The target is a DUF4833 domain-containing protein from Cyanophyceae, and the sequence used here may cover just one domain of it. Its binding site combines nonpolar side chains on a helix and around a pair of strands with several charged and polar neighbours.

Target sequence: MLKSIPGGKKKLLKFSFIGSVITLLLLPTTYSYAFKPNSIFFVTKSDNRNQVHYGVQTNPDCSLKPSSPAYPYWKLANGKLEGLLSIEVPIFGIANQTVSGNEVVLEINGFRGRGISKPIVIQAAKSEGQDCQISAFAEINGETNRLLQVHIDWTRFLFGGTVHSITFYGTNNKQEKIVCKANCSL

Starting binder, a helical miniprotein of 94 residues: MPSEIERLFEALAEALKDPDFSIEEFIRSQGRDPEDEAGRFLSAIIDALESGEAPPDKHQNLLMSLTDEERAALRHVEEAYDAAVAEAARRARR

A model of the two together, with the target as the first chain:
Amino acid sequence: MLKSIPGGKKKLLKFSFIGSVITLLLLPTTYSYAFKPNSIFFVTKSDNRNQVHYGVQTNPDCSLKPSSPAYPYWKLANGKLEGLLSIEVPIFGIANQTVSGNEVVLEINGFRGRGISKPIVIQAAKSEGQDCQISAFAEINGETNRLLQVHIDWTRFLFGGTVHSITFYGTNNKQEKIVCKANCSL
Amino acid sequence: MPSEIERLFEALAEALKDPDFSIEEFIRSQGRDPEDEAGRFLSAIIDALESGEAPPDKHQNLLMSLTDEERAALRHVEEAYDAAVAEAARRARR
């Protein structure tokens, strides 16, 4: 859960335990997946080949898990799969997951923070005699399309970077490019 | 050769083991000014870990683009930070 605000001032930071979580029963956040993760859509970037993939958990009958069924994970350039680091959750994590019937509606944290409103709908359905069909959908140029990939074009500096555009790719060569004038305003 | 970001993250993870850790003193120990770009970046990382909120956009942009080695080093920073918080909690109970 994101907390609002701190004021951005540079202060001497010391470890302060005041007001911190008092009982820390922490489990390692890095686990071998008990299931093979699926990839419904993914995010690519212009600077390297590491990708963030988004999957969804279903029951054997293809219905969605009722709580937070969608999940992000890294697919690194070397093929290794890893969970997000906690500092990466506000960037690539999922802000909200609204489950209704056979679909979940979600938004990616980092897009909302840049003023990009792109709800993504993941639908799971099973036809008789078929495996689960799971697809993501988003509005691309005013029309709902199956979402395949999001590409972030940006320039890395030594201690920072600038996002120039974010492009949403759908089926049938549909795409929408959002050009950022000032890091896609927040 | 490790990148500068990877090197700084590994050094930061080691420094976080000290219960007297100070981000400003760490930045200076790396030959850097707390007010320059490196200092601001390292401070923003610690602030984000403490608050659970996204760092400023330019630092978010870098975090989106880390190499595998840089991400591994950042994982060490998060592990060290979590361990430091747990140790501070134990000391507060005494």

Every structure and outcome here is a prediction, with no affinity measurements behind it. Each design makes one binder mutation in the baseline, meaning the best design so far.

## Design 1: M64I

Q: What does M64I, a branched side chain in binder helix 4, do?

A: It ranks about the same and is not kept. Methionine touches target I91 and F92, while isoleucine holds F92 and trades I91 for target K45, apparently an even exchange.

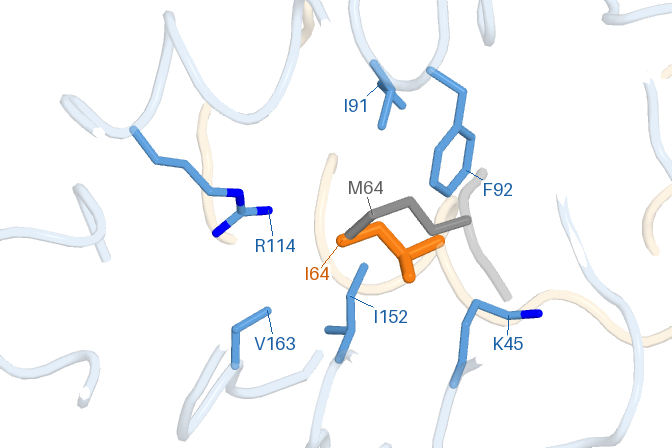
M64I, with the old side chain in gray, the new in orange, and target residues including K45, I91 and F92 in blue. Each close-up shows one of several predicted models, with close polar atoms joined by dashes; a bond that most other predictions lack is treated as absent in the text.

## Design 2: R71E

Q: How does R71E, a charge reversal in helix 5, fare?

A: It is predicted to impair binding severely. Arginine lies against target W74 and L85 and forms salt bridges with target E82 and E88. Glutamate hydrogen-bonds to W74 but loses both bridges and brings its negative charge near E88, where repulsion probably adds to the cost.

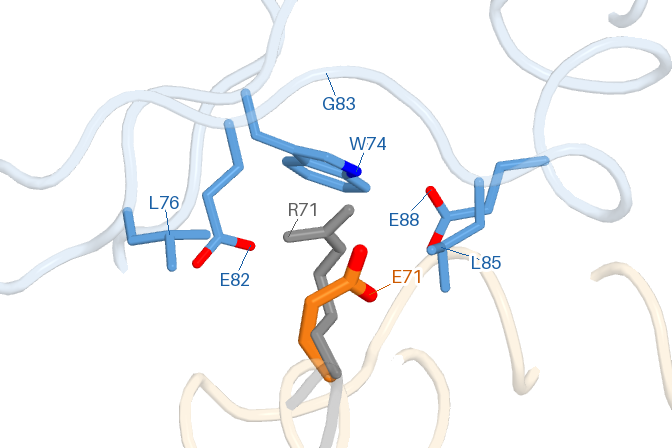
R71E among target W74, E82, L85 and E88.

## Design 3: L8F

Q: What happens when L8F puts an aromatic ring in helix 1?

A: The calculation shows no real preference, so leucine stays. Both side chains rest on target F159, suggesting that leucine already supplies enough nonpolar surface.

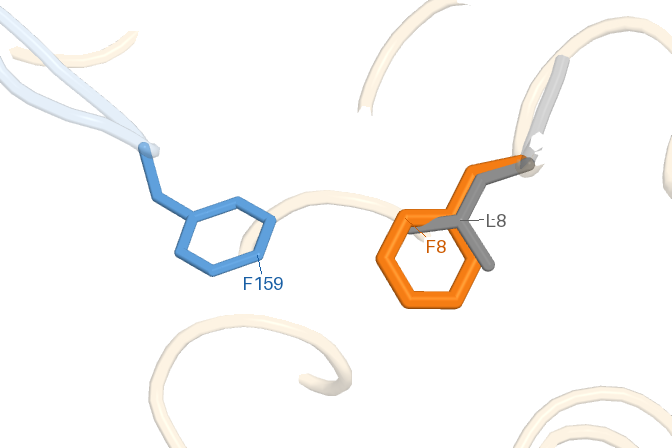
L8F beside target F159, with the old binder overlaid on the new pose.

## Design 4: Q60H

Q: Does Q60H, exchanging an amide for a ring in helix 4, matter?

A: The modelled interaction gets weaker. Both residues touch target I91, so the local contact does not explain the loss. The binder shifts and its R71 leaves target L85, which may contribute.

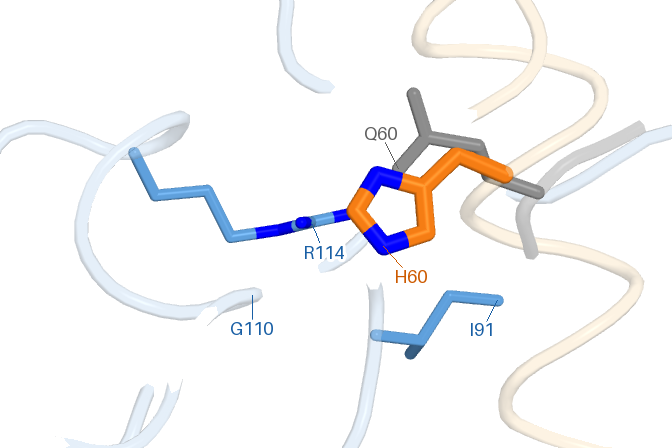
Q60H near target I91, G110 and R114.

## Design 5: L63M

Q: What comes of L63M, a more flexible side chain in helix 4?

A: It ranks worse. Leucine spans target I87 and I91, whereas methionine reaches only I91, and binder L49 also slips off I87. Poorer coverage of this nonpolar patch is a plausible cause.

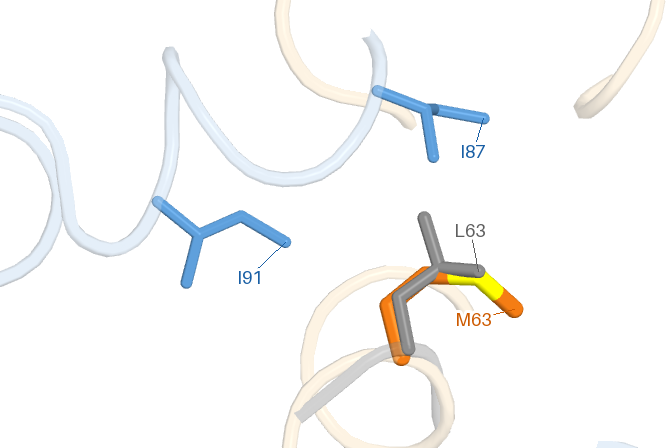
L63M with target I87 and I91.

## Design 6: D57L

Q: What if D57L replaces a charge in helix 4 with a nonpolar group?

A: It is predicted to improve binding and becomes the baseline. Aspartate only grazes target R114 and N183, while leucine settles against target R114 and S185. Arginine has a hydrocarbon stem as well as a charged tip, which may make leucine a suitable neighbour. The gain comes despite losses elsewhere, including a backbone hydrogen bond between binder K58 and target G161.

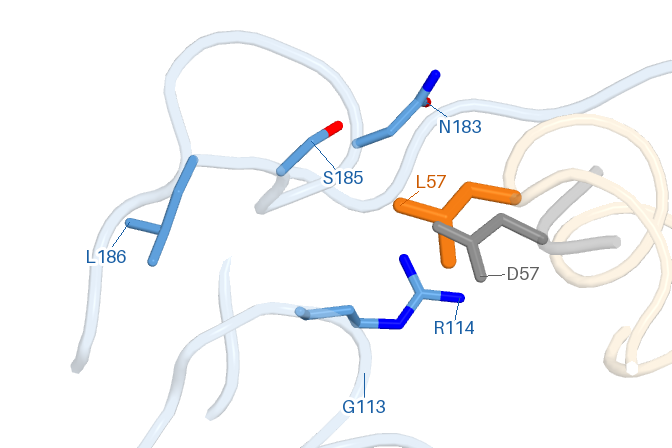
D57L near target R114, N183, S185 and L186.

## Design 7: I5V

Q: How does the new baseline respond to I5V, which trims a carbon in helix 1?

A: Its ranking hardly moves, and isoleucine stays. Valine still reaches target F159, so the extra carbon seems dispensable.

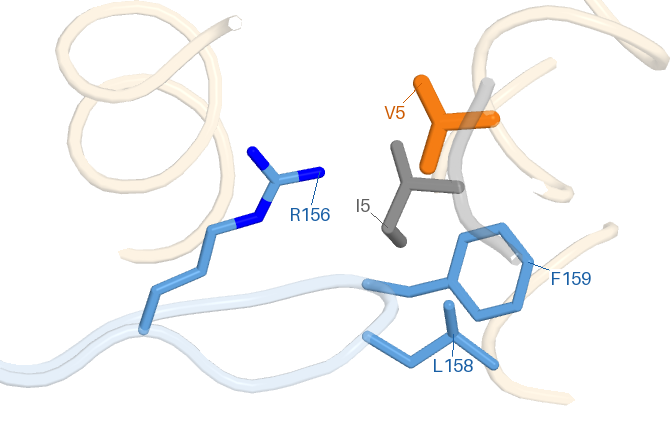
I5V beside target R156, L158 and F159.

## Design 8: L63I

Q: What is the effect of L63I, moving a side chain's branch point in helix 4?

A: Predicted binding is essentially unchanged, and the baseline stands. Like leucine, and unlike methionine, isoleucine touches both target I87 and I91. That supports the idea that spanning the pair matters.

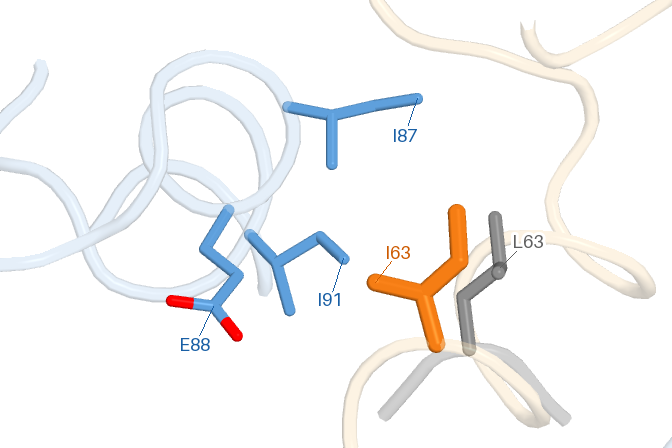
L63I with target I87, E88 and I91.

## Design 9: E78L

Q: Where does E78L, removing an acidic group from helix 5, rank?

A: About level with the baseline, so it is not adopted. Glutamate sits against target L85 and S86, hydrogen-bonding to the S86 side chain and the backbone of target S86 and I87. Leucine retains only the L85 contact. Those bonds may bring little net benefit, since water can satisfy the same groups.

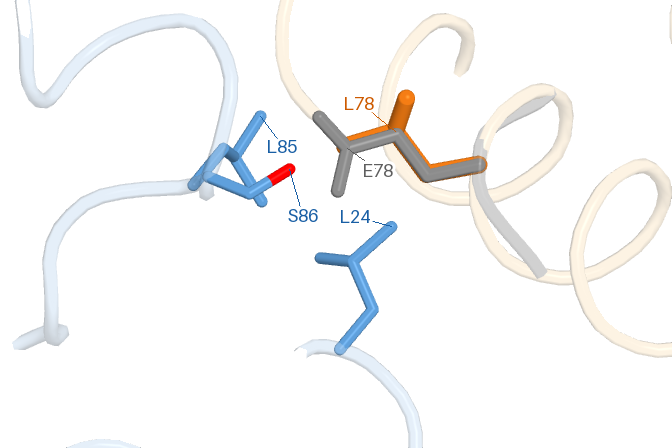
E78L near target L85 and S86, with the old binder overlaid on the new pose.

## Design 10: L63K

Q: What does L63K, a positive charge in helix 4, produce?

A: A large predicted loss. Leucine lies against target I87 and I91, but the lysine variant cannot be placed reliably, so its contacts are unknown. The likely problem is the cost of burying a charge against nonpolar side chains.

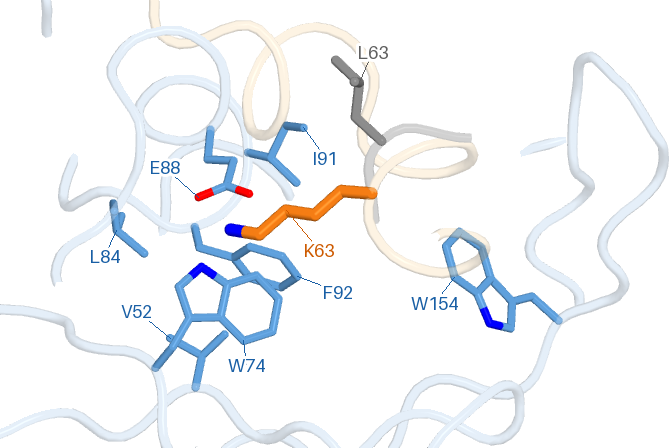
L63K overlaid on the earlier design's pose, near target W74, E88, I91, F92 and W154.

## Design 11: D82Q

Q: Does neutralizing a charge later in helix 5 with D82Q change things?

A: The modelled interaction is about as strong as before, and aspartate stays. Neither residue makes a lasting contact with the target.

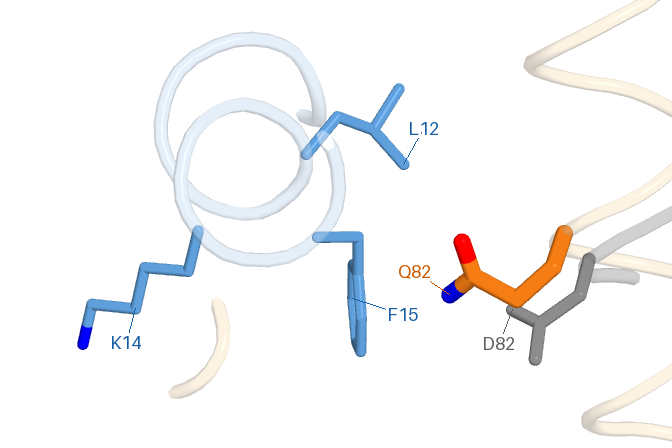
D82Q with target L12, K14 and F15.

## Design 12: A48L

Q: How does A48L, adding bulk to helix 3, turn out?

A: It is disfavored by the calculation. Alanine touches target I87, and leucine extends to target P90 as well. However, binder L63 loses target I87, and binder D68 loses target L76. The larger residue may gain its contact by crowding out an existing one.

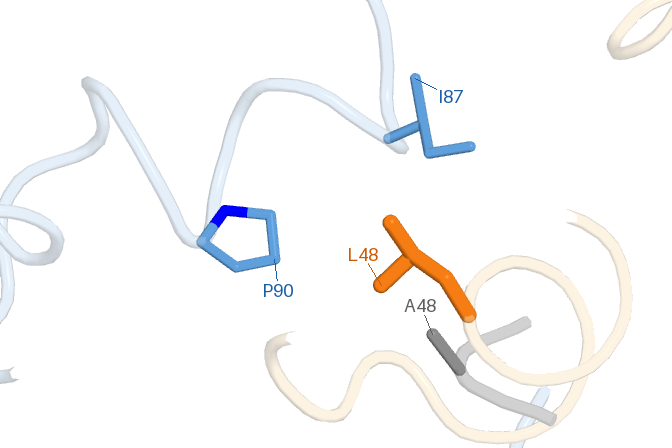
A48L beside target I87 and P90.

## Design 13: S65G

Q: What follows when S65G removes a side chain at the end of helix 4?

A: A predicted gain, making D57L+S65G the baseline. Serine presses against target D47, W154 and R156, with backbone hydrogen bonds to target N48 and R156. Glycine merely brushes these residues.

The benefit may come from letting the binder reseat itself. Its E37 regains target F159, its L49 regains target I87, and its K58 recovers the backbone bond to target G161. Some contacts also disappear, including that of binder M64 with target I91.

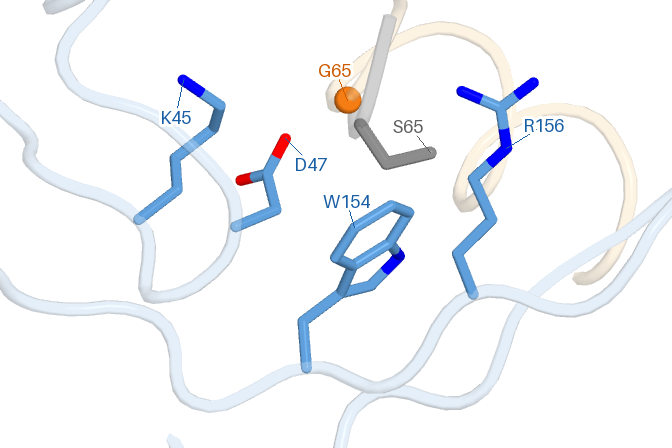
S65G among target K45, D47, W154 and R156.

## Design 14: S22D

Q: What about S22D, a negative charge in a binder loop?

A: It ranks much the same and is left out. Neither serine nor aspartate engages the target consistently from this position.

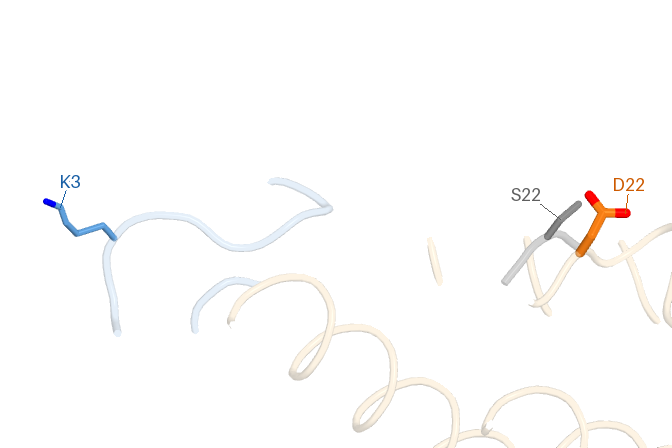
S22D with target K3.

## Design 15: I5V

Q: How does I5V in helix 1 fare now that S65G is present?

A: Again there is no clear predicted gain or loss, and the baseline holds. The pose shifts, but valine meets target F159 as isoleucine does.

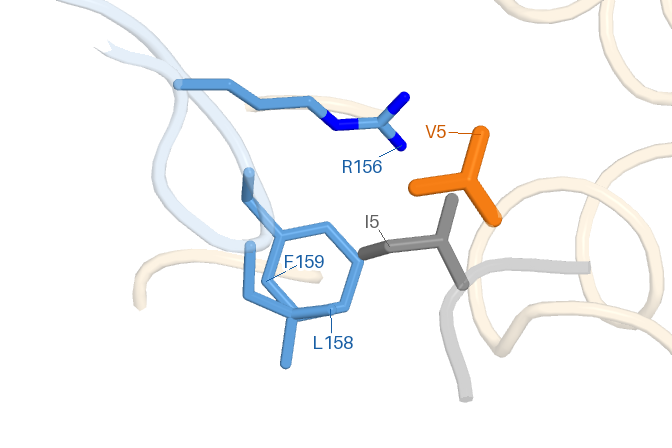
I5V near target R156, L158 and F159.

## What this target wants

The best design is D57L+S65G, which ranks far better than the start and has a confidently predicted interface.

Final sequence: MPSEIERLFEALAEALKDPDFSIEEFIRSQGRDPEDEAGRFLSAIIDALESGEAPPLKHQNLLMGLTDEERAALRHVEEAYDAAVAEAARRARR

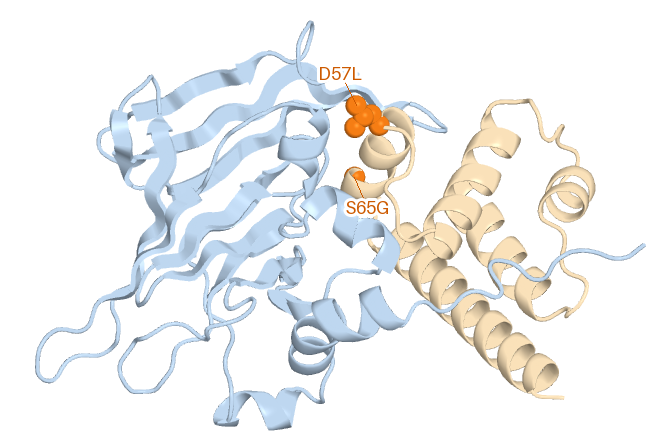
The final complex, with the target in pale blue, the binder in pale orange, and the changes D57L+S65G as orange spheres.

The predictions favor a binder that covers two nonpolar features. Binder I5, L8, A38 and F41 gather around target F159, with valine tolerated at position 5 and phenylalanine at 8. Binder I45, A48, L49, L63, M64 and L74 cover the target helix carrying I87, I91 and F92. Binder position 63 does best with a branched nonpolar residue that reaches both isoleucines.

Beside these patches, the calculation strongly prefers arginine to glutamate at binder position 71, facing target E82 and E88. The model also pairs binder R75 with target E82 and binder E70 with target R156, though neither pair is tested by mutation. In helix 4, it favors leucine at 57 against target R114, and glycine at 65 near target W154 and R156.

The predictions argue most against lysine at binder position 63 and glutamate at 71, and also against methionine at 63, histidine at 60 and leucine at 48. They favor the fit of the whole interface over extra contacts at any one residue.